Designing a minibinder against shikimate kinase 1 from Xenorhabdus

The surface that this binder covers is a mixed one. A greasy patch on one target helix, ending in a tryptophan, lies beside a loop with an exposed leucine, and charged residues of both signs surround them. The target is shikimate kinase 1 from Xenorhabdus, possibly a single domain of it, an enzyme that phosphorylates shikimate on the route to the aromatic amino acids. The binder is a 70-residue, three-helix minibinder. All structures and outcomes below are computed, not measured, so every statement about binding is a prediction.

Target sequence: MKQALFIVGARGAGKTTIGKLLAEILSYKFIDTDESLQISSKMTIADLVALHGWEYFRQLESQTLKTVSQSGCVISTGGGMVLSQENRHYMQQHGIVIYLQTSAEVLSNRLSLNPENSQRPSLTGKSIIEEIEDILVAREPLYSGCADLTVDASLSKENIVTSIKNYILTRKNKII
Starting binder sequence: SPPPPSDPEERARRMFLEFRERLREHAKDYEDEDVIEALEEYAEQRGLGGVLRPAYFADLLEILREARAQ

Here is the predicted structure of the unmutated complex.
Amino acid sequence: MKQALFIVGARGAGKTTIGKLLAEILSYKFIDTDESLQISSKMTIADLVALHGWEYFRQLESQTLKTVSQSGCVISTGGGMVLSQENRHYMQQHGIVIYLQTSAEVLSNRLSLNPENSQRPSLTGKSIIEEIEDILVAREPLYSGCADLTVDASLSKENIVTSIKNYILTRKNKII
Amino acid sequence: SPPPPSDPEERARRMFLEFRERLREHAKDYEDEDVIEALEEYAEQRGLGGVLRPAYFADLLEILREARAQ
């Protein structure tokens, strides 16, 4: 049975860009769970949270994951998809999980390249890099713990996609 | 008897008010999803994620959208 390919990682890690390239190379369909959720609900995630709260959104996120998951798809997941043990278990059972690993430094630098972001004050009283580090510290074990393959998101798009494709081909040959 | 640990809902309200005041100072610098994710993560780090009210997020979005309209 063909499996789905799930891409996990922090917001800004390049999951959508890499996922679309990978889907093109594999002749797979590309699906973004956040986009699918917003289309089906006819609301932005922000409005869903403002109307119904985070718990409701997380339930809808889990349902969307199950609805869109099918063989022959590359599925880009929201950065918080891994917060749920049910979601991590589901992805591990239904496909190959690929973690696009990003350092706090890389994400912080991406924000710094936007001139408006270079002076953006913290909403939490912490520096922007401290905020990113806190998120990554909390989520890193969840991302890495559910992943079959971890890829450095700071590599070129070509190298990232090649690494993933080679992993998939090697795993496919071993299963046979 | 010592007072009980702070009521989680009251702690969340106070945390939210502090967060909101920082947002008001810099509302044009943020997108909707950045702010709702930041509040959620800030609350989770303090054990308060379960007591965030939808109205808190609605209040923040109103601030952001009013700032953009000016």
């Amino acid at each position: 049975m063909k499996q789905a390919l799930f891409i996990v990682g922090a917001r800004g890690a390049g999951k959508t860009t890499i996922g679309k390239l990978l889907a093109e190379i594999l002749s797979y369909k590309f699906i973004d769970t956040d986009e699918s959720l917003q289309i089906s609900s006819k609301m932005t995630i922000a409005d869903l949270v403002a109307l119904h709260g985070w718990e409701y959104f997380r339930q809808l996120e889990s349902q969307t994951l199950k609805t869109v998951s099918q063989s022959g798809c590359v599925i880009s997941t929201g950065g918080g998809m891994v917060l749920s043990q049910e979601n991590r278990h589901y992805m591990q059972q239904h496909g190959i999980v690929i973690y696009l690993q990003t350092s706090a430094e890389v994400l912080s630098n991406r924000l710094s390249l936007n001139p408006e972001n270079s002076q953006r004050p913290s909403l939490t009283g912490k520096s922007i890099i401290e905020e990113i580090e806190d998120i990554l510290v909390a989520r890193e074990p969840l991302y890495s713990g559910c992943a079959d393959l971890t890829v450095d998101a700071s590599l070129s798009k070509e190298n990232i996609v090649t690494s993933i494709k080679n992993y998939i081909l090697t795993r496919k040959n071993k299963i046979i | 008897s010592p007072p009980p640990p702070s009521d989680p809902e009251e702690r969340a309200r106070r945390m939210f008010l502090e967060f909101r005041e920082r947002l008001r100072e810099h509302a044009k610098d943020y997108e909707d999803e950045d702010v709702i994710e930041a509040l959620e993560e800030y609350a989770e780090q303090r054990g308060l994620g379960g007591v965030l009210r939808p109205a808190y997020f609605a209040d923040l979005l109103e601030i952001l959208r009013e700032a953009r309209a000016q």

In the starting model, binder helix 1 lies along the target loop from Arg120 to Lys126, where Phe19, Arg22 and Leu23 pack on Leu123. Helix 2 crosses the middle: Ile36 sits on Ile45, Ala46, Val49 and Trp54, while Asp34 and Glu37 form salt bridges with Arg11. Helix 3 covers the greasy patch with Phe57 and Leu61, and its Arg65 pairs with Asp47. Each design below is compared with the incumbent, the best design so far.

1. The first design carries two substitutions in helix 3, Ala55Val and Leu61Arg. The double variant is predicted to bind the target far worse, and it is dropped. In the starting design Leu61 packs on the target's Ala46, and Ala55 only grazes Ala50. With both changes the model no longer settles on a way for the binder to sit. A charged arginine probably suits a greasy contact poorly, but the pair cannot be separated here.

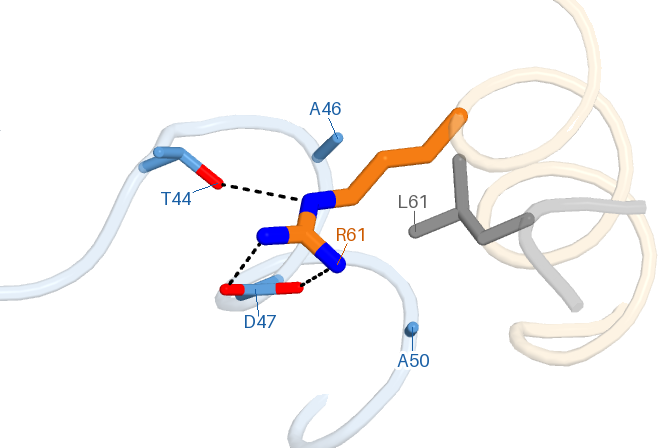
Close-up of Leu61Arg, with the old side chain in gray, the new one in orange and the target's Thr44, Ala46, Asp47 and Ala50 in blue. Dashes in these pictures mark polar contacts in a single prediction; a bond that most other predictions lack is treated as absent in the text.

2. The next substitution is Arg65Asn, near the end of helix 3. For this variant, predicted affinity falls far below that of the incumbent, which stays. Arg65 forms a salt bridge with the target's Asp47. Asparagine has no charge to offer that aspartate, and the model loses its confident placement of the binder. The missing charge pair is the likely reason.

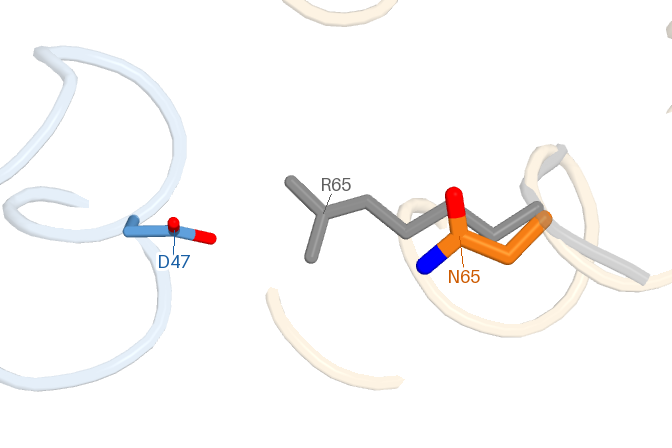
Close-up of Arg65Asn laid onto the earlier design's pose, with the target's Asp47.

3. Two substitutions in helix 2 come together, Asp34Glu and Ile36Val. Once they are introduced, the binder becomes a tighter one by prediction, and this design is the new incumbent. Asp34 had a salt bridge with the target's Arg11; Glu34 has one with Arg120 instead. Val36 keeps its packing on Ala46 and Trp54, gives up Ile45 and Val49, and its backbone hydrogen-bonds to Trp54. Elsewhere, the side chain of Arg22 gains a hydrogen bond to the backbone of Thr124. The longer acid may simply reach a different arginine, but neither substitution can be credited alone.

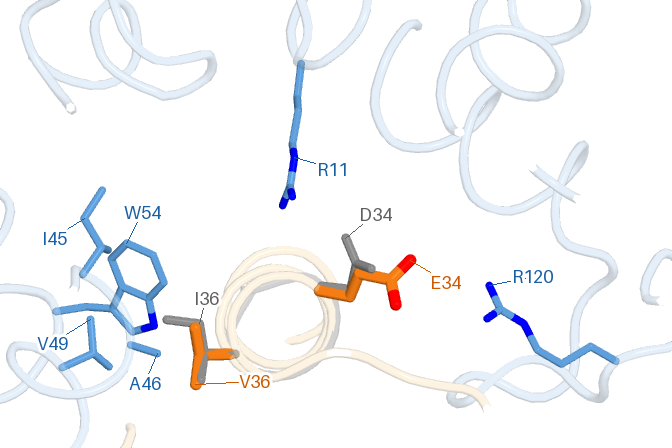
Close-up of Ile36Val and Asp34Glu, with the target's Arg11, Ile45, Ala46, Val49, Trp54 and Arg120.

4. Glu40Asp shortens an acidic side chain in the middle of helix 2. The modelled interface is likely worse than that of the incumbent, so glutamate stays. Both residues pack on the target's Trp54. What disappears lies elsewhere: the hydrogen bond from Arg22 to the backbone of Thr124, and the one from the backbone of Val36 to Trp54. The shorter side chain may cover the tryptophan less well, though the contacts do not prove it.

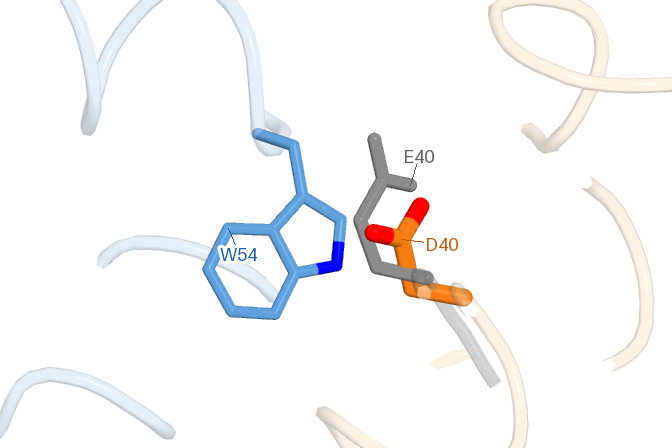
Close-up of Glu40Asp, with the target's Trp54.

5. Here Glu37Lys in helix 2 is paired with Phe57Leu in helix 3. The double variant is expected to bind the target far worse and is not kept. In the incumbent, Glu37 packs on Trp54, and Phe57 packs on Val49, Ala50 and Trp54. With both replaced, the binder has no well-defined place on the target. Lysine brings a positive charge to a region that already holds the target's Arg11, and leucine removes an aromatic ring; either could be to blame.

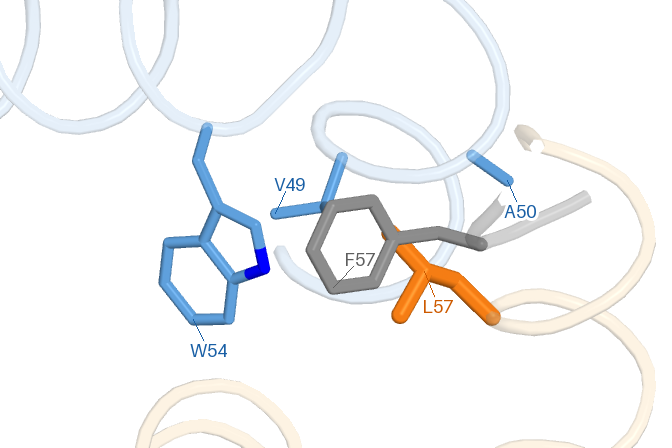
Close-up of Phe57Leu, with the target's Val49, Ala50 and Trp54.

6. Phe57Tyr changes the same helix 3 position by itself. For this variant, predicted affinity stays about level with that of the incumbent, and phenylalanine is retained. Tyrosine packs on Val49, Ala50 and Trp54 just as phenylalanine does. The two rings are nearly the same size, which probably explains why so little changes; the added hydroxyl appears neither to help nor to hurt.

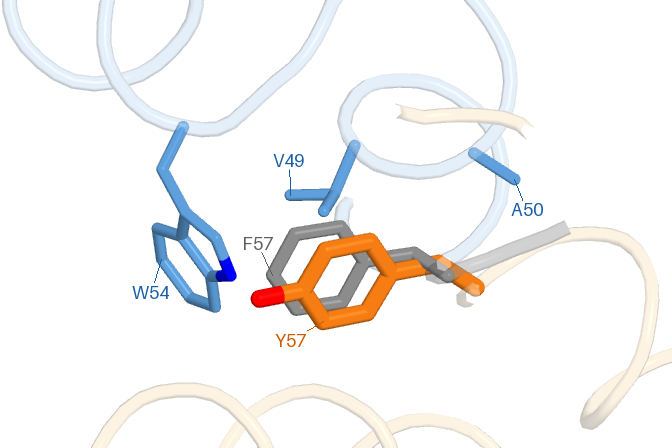
Close-up of Phe57Tyr, with the target's Val49, Ala50 and Trp54.

7. Two helix 2 substitutions, Glu33Trp and Ala38Ile, arrive together. Once they are introduced, the binder becomes a much weaker one in the predictions, and the incumbent stands. Glu33 packs on Ile45 and Ala46, and its side chain hydrogen-bonds to the backbone of Ala46. Trp33 packs on Arg11 instead, while Ile38 has only light contact with Leu123 and Thr124. The hydrogen bonds of Arg22 and Val36 vanish too, as does the packing of Glu37 on Trp54. Tryptophan is bulky and lacks glutamate's charge, a plausible cause, but the share owed to Ile38 is unknown.

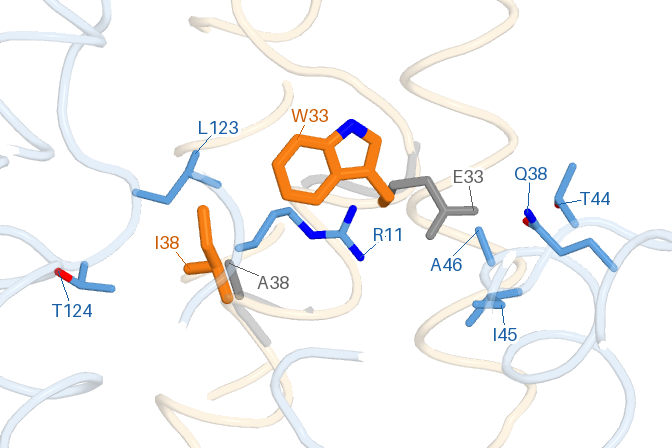
Close-up of Glu33Trp and Ala38Ile, with the target's Arg11, Gln38, Thr44, Ile45, Ala46, Leu123 and Thr124.

8. Phe19Asn in helix 1 is combined with Ala58Leu in helix 3. The modelled interface is likely far worse than that of the incumbent, and neither change is carried forward. Phe19 packs on the target's Leu123, whereas Ala58 merely brushes Ala50. The double variant has no reliable modelled pose. Polar asparagine is a poor match for a leucine, which may account for much of the loss, yet the larger residue at 58 could also contribute.

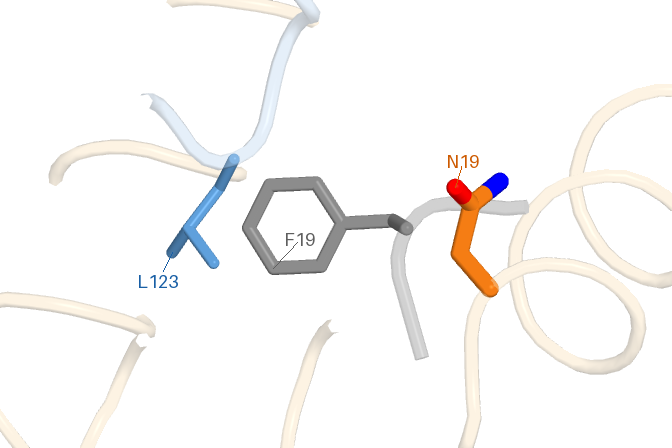
Close-up of Phe19Asn laid onto the earlier design's pose, with the target's Leu123.

9. Phe19Trp puts a larger aromatic residue at the same helix 1 position. The variant is predicted to bind the target far worse, and phenylalanine remains. Trp19 does pack on Leu123, and on Thr124 as well, so the contact itself survives. However, the neighboring Leu23 loses its packing on Leu123, and the binder's Arg46 now lies close to the target's Lys126, which has the same charge. The extra bulk of tryptophan may disturb its surroundings.

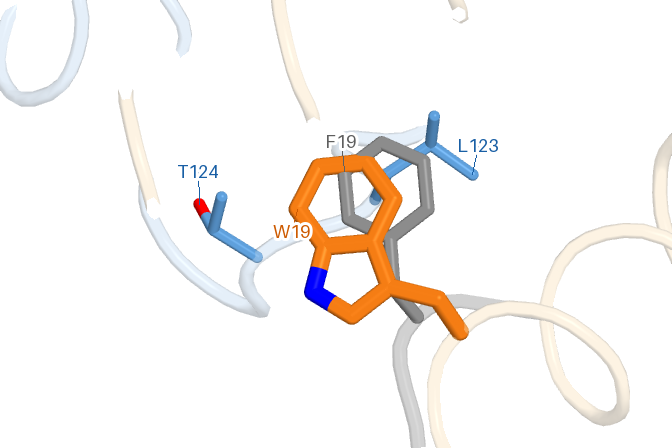
Close-up of Phe19Trp, with the target's Leu123 and Thr124.

10. Phe19Leu makes that side chain smaller and removes its ring. For this variant, predicted affinity drops far below that of the incumbent, which is unchanged. Phenylalanine's packing on Leu123 gives way to a model with no dependable placement. Leucine is still greasy, so hydrophobic character alone does not seem to be enough here; the aromatic ring probably matters.

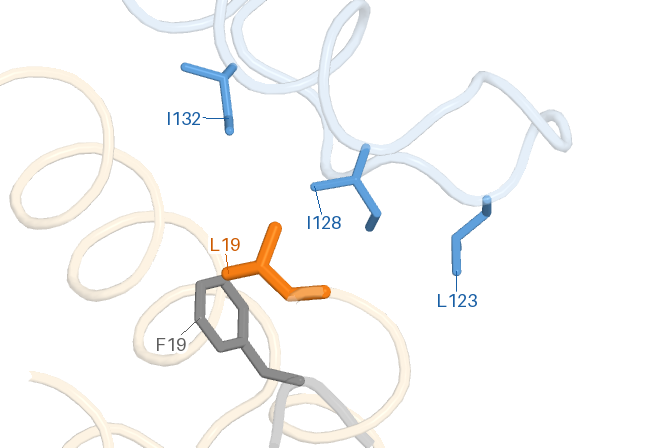
Close-up of Phe19Leu, with the target's Leu123, Ile128 and Ile132.

11. Val36Trp replaces a small side chain in helix 2 with a very large one. Once it is introduced, the binder becomes a far weaker one by prediction, so valine stays. Val36 packs on Ala46 and Trp54, and its backbone hydrogen-bonds to Trp54. With tryptophan, the model cannot place the binder with confidence. The likely problem is size, at a position that sits against the target's own tryptophan.

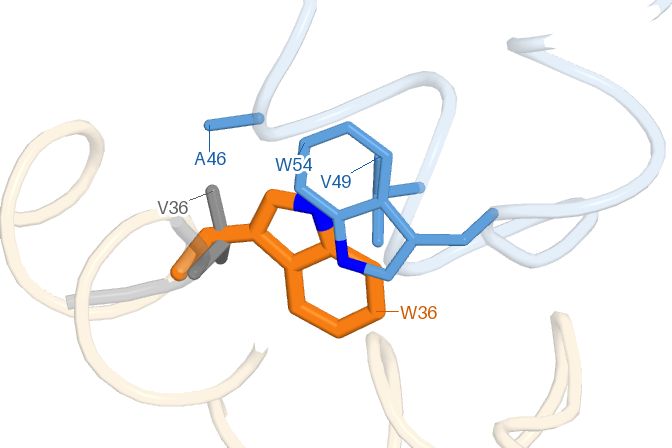
Close-up of Val36Trp laid onto the earlier design's pose, with the target's Ala46, Val49 and Trp54.

12. Arg14Ala in helix 1 and Val51Leu in a loop are made together. The modelled interface is likely about equal to that of the incumbent, and the two changes are not adopted. Neither position has a steady contact with the target before or after. That distance from the interface is probably why the prediction hardly moves.

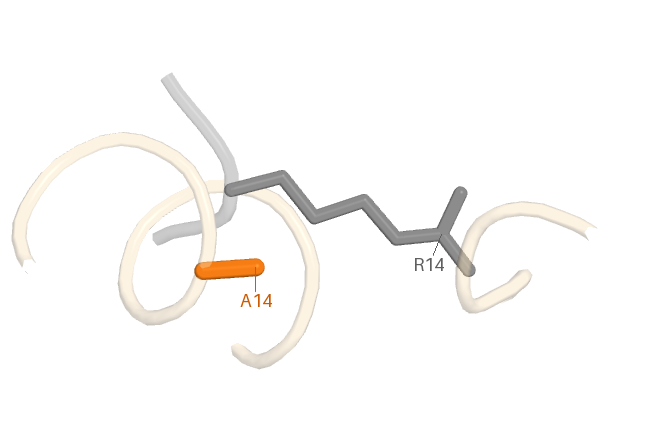
Close-up of Arg14Ala, with no target residue near enough to be drawn.

13. Leu61Phe returns to the helix 3 position that faces the greasy patch, this time with no companion. The variant is predicted to bind the target far worse, and leucine is kept. In the incumbent, Leu61 packs on Ala46 and Ala50. The phenylalanine version has no trustworthy pose. Since both residues are hydrophobic, the larger, flat ring is the likelier culprit than any change in polarity.

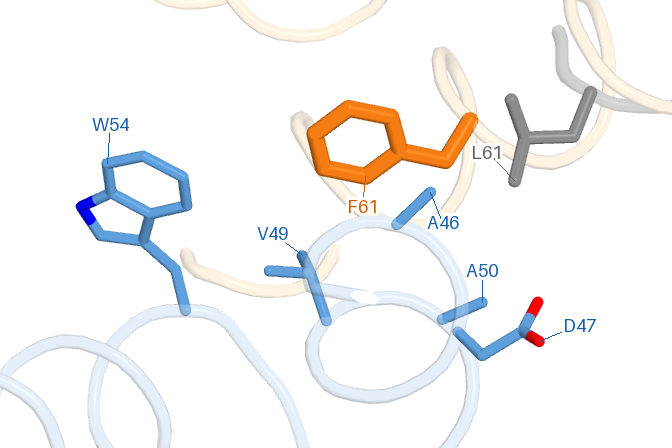
Close-up of Leu61Phe, with the target's Ala46, Asp47, Val49, Ala50 and Trp54.

14. Phe19Tyr in helix 1 is joined by Asp32Val at the start of helix 2. For this pair, predicted affinity falls far below that of the incumbent, and both changes are left behind. Phe19 packs on Leu123, and Asp32 barely reaches Ala46. Afterwards the binder's position is no longer defined. Tyrosine adds a polar hydroxyl where phenylalanine met a leucine, but the lost charge at 32 may be equally responsible.

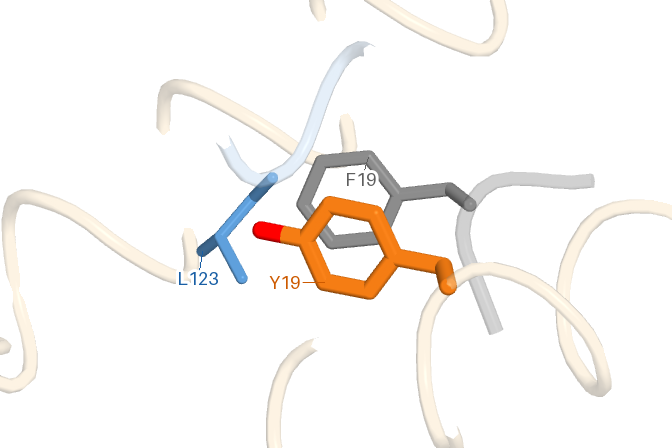
Close-up of Phe19Tyr, with the target's Leu123.

15. Gln45Ala trims a polar side chain in helix 2 down to a methyl group. Once it is introduced, the binder becomes a tighter one according to the model, and alanine is carried forward. Gln45 had only slight contact with the target's Asp134; Ala45 packs on it. Nearby, Glu44 now packs on Leu83, and the side chain of Tyr42 hydrogen-bonds to the backbone of Thr124. Arg22 loses its own bond there but packs on Gly125, and the backbone bond from Val36 to Trp54 goes. The smaller residue may allow a closer fit, though the mix of gains and losses does not settle the matter.

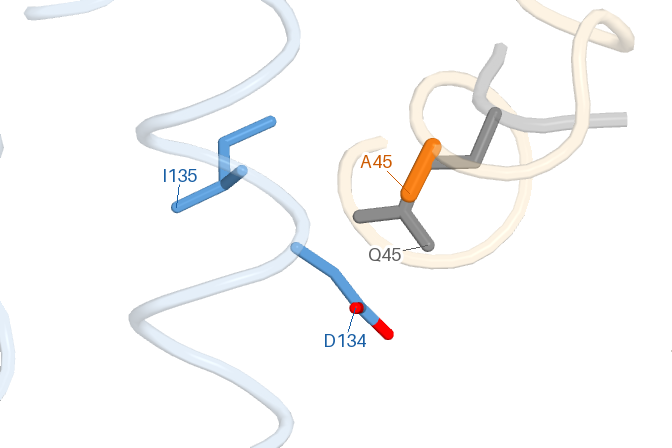
Close-up of Gln45Ala, with the target's Asp134 and Ile135.

16. Glu37Gln keeps the length of a helix 2 side chain but removes its charge. The modelled interface is likely better than that of the incumbent, so this design takes its place. Glu37 had a salt bridge with Arg11 and packed on Trp54; Gln37 packs on both residues without the charge pair. Meanwhile, Glu40 gains salt bridges with the target's Arg58 and Arg139. Those may outweigh the lost one, although why they appear is not clear from the contacts.

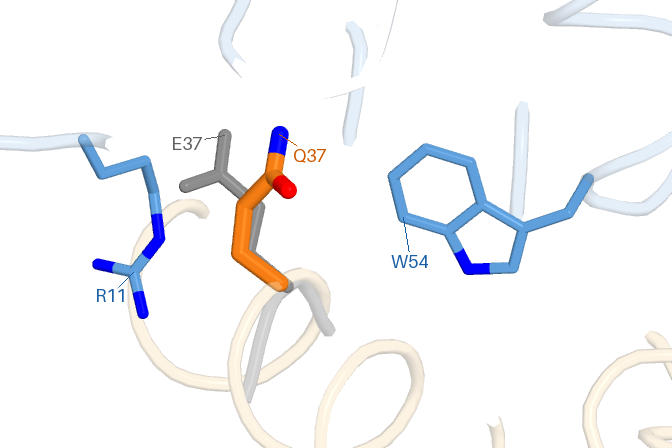
Close-up of Glu37Gln, with the target's Arg11 and Trp54.

The last incumbent is the best design overall. It carries Asp34Glu, Ile36Val, Glu37Gln and Gln45Ala, and is predicted to bind far better than the start.

Final binder sequence: SPPPPSDPEERARRMFLEFRERLREHAKDYEDEEVVQALEEYAEARGLGGVLRPAYFADLLEILREARAQ

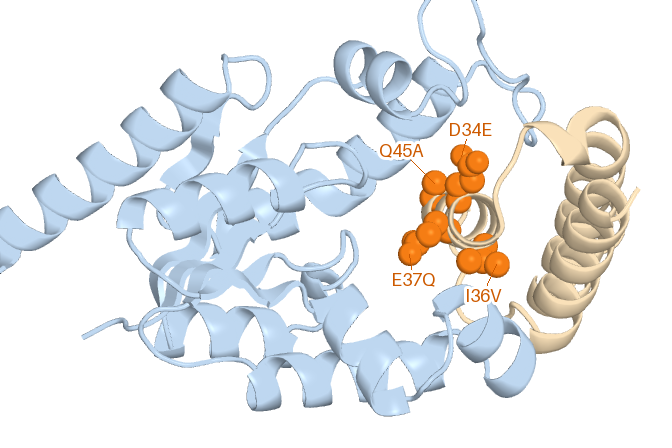
The whole final complex, with the target in pale blue, the binder in pale orange and the side chains that differ from the start as orange spheres.

What this target wants, as far as the predictions go, is a well-fitted greasy core with matched charges around it. Against Leu123, they favor phenylalanine at binder position 19: tryptophan and leucine each fare far worse alone, and tyrosine and asparagine do so in company. Against Val49, Ala50 and Trp54, position 57 accepts phenylalanine or tyrosine; leucine there failed only alongside Glu37Lys, so its own effect is open. Position 61 favors leucine over phenylalanine beside Ala46 and Ala50, and arginine looks unpromising, though it was never seen alone. Position 36 suits valine and not tryptophan.

Around that core, the predictions favor a positive charge at position 65 to meet Asp47, and glutamate rather than aspartate at position 40, where it can also pair with Arg58 and Arg139. Glutamate at 34 pairs with Arg120, but its benefit is tied to that of Val36. Glutamate at 33 is worth keeping, with the caution that its replacement came with a second change. Charge is not always best, however: neutral glutamine at 37 is preferred beside Arg11 and Trp54, and small alanine at 45 beside Asp134. The things to avoid are oversized side chains in the tight spots at 19, 36 and 61, and the loss of the charge facing Asp47. Positions 14 and 51, away from the interface, offer little to gain.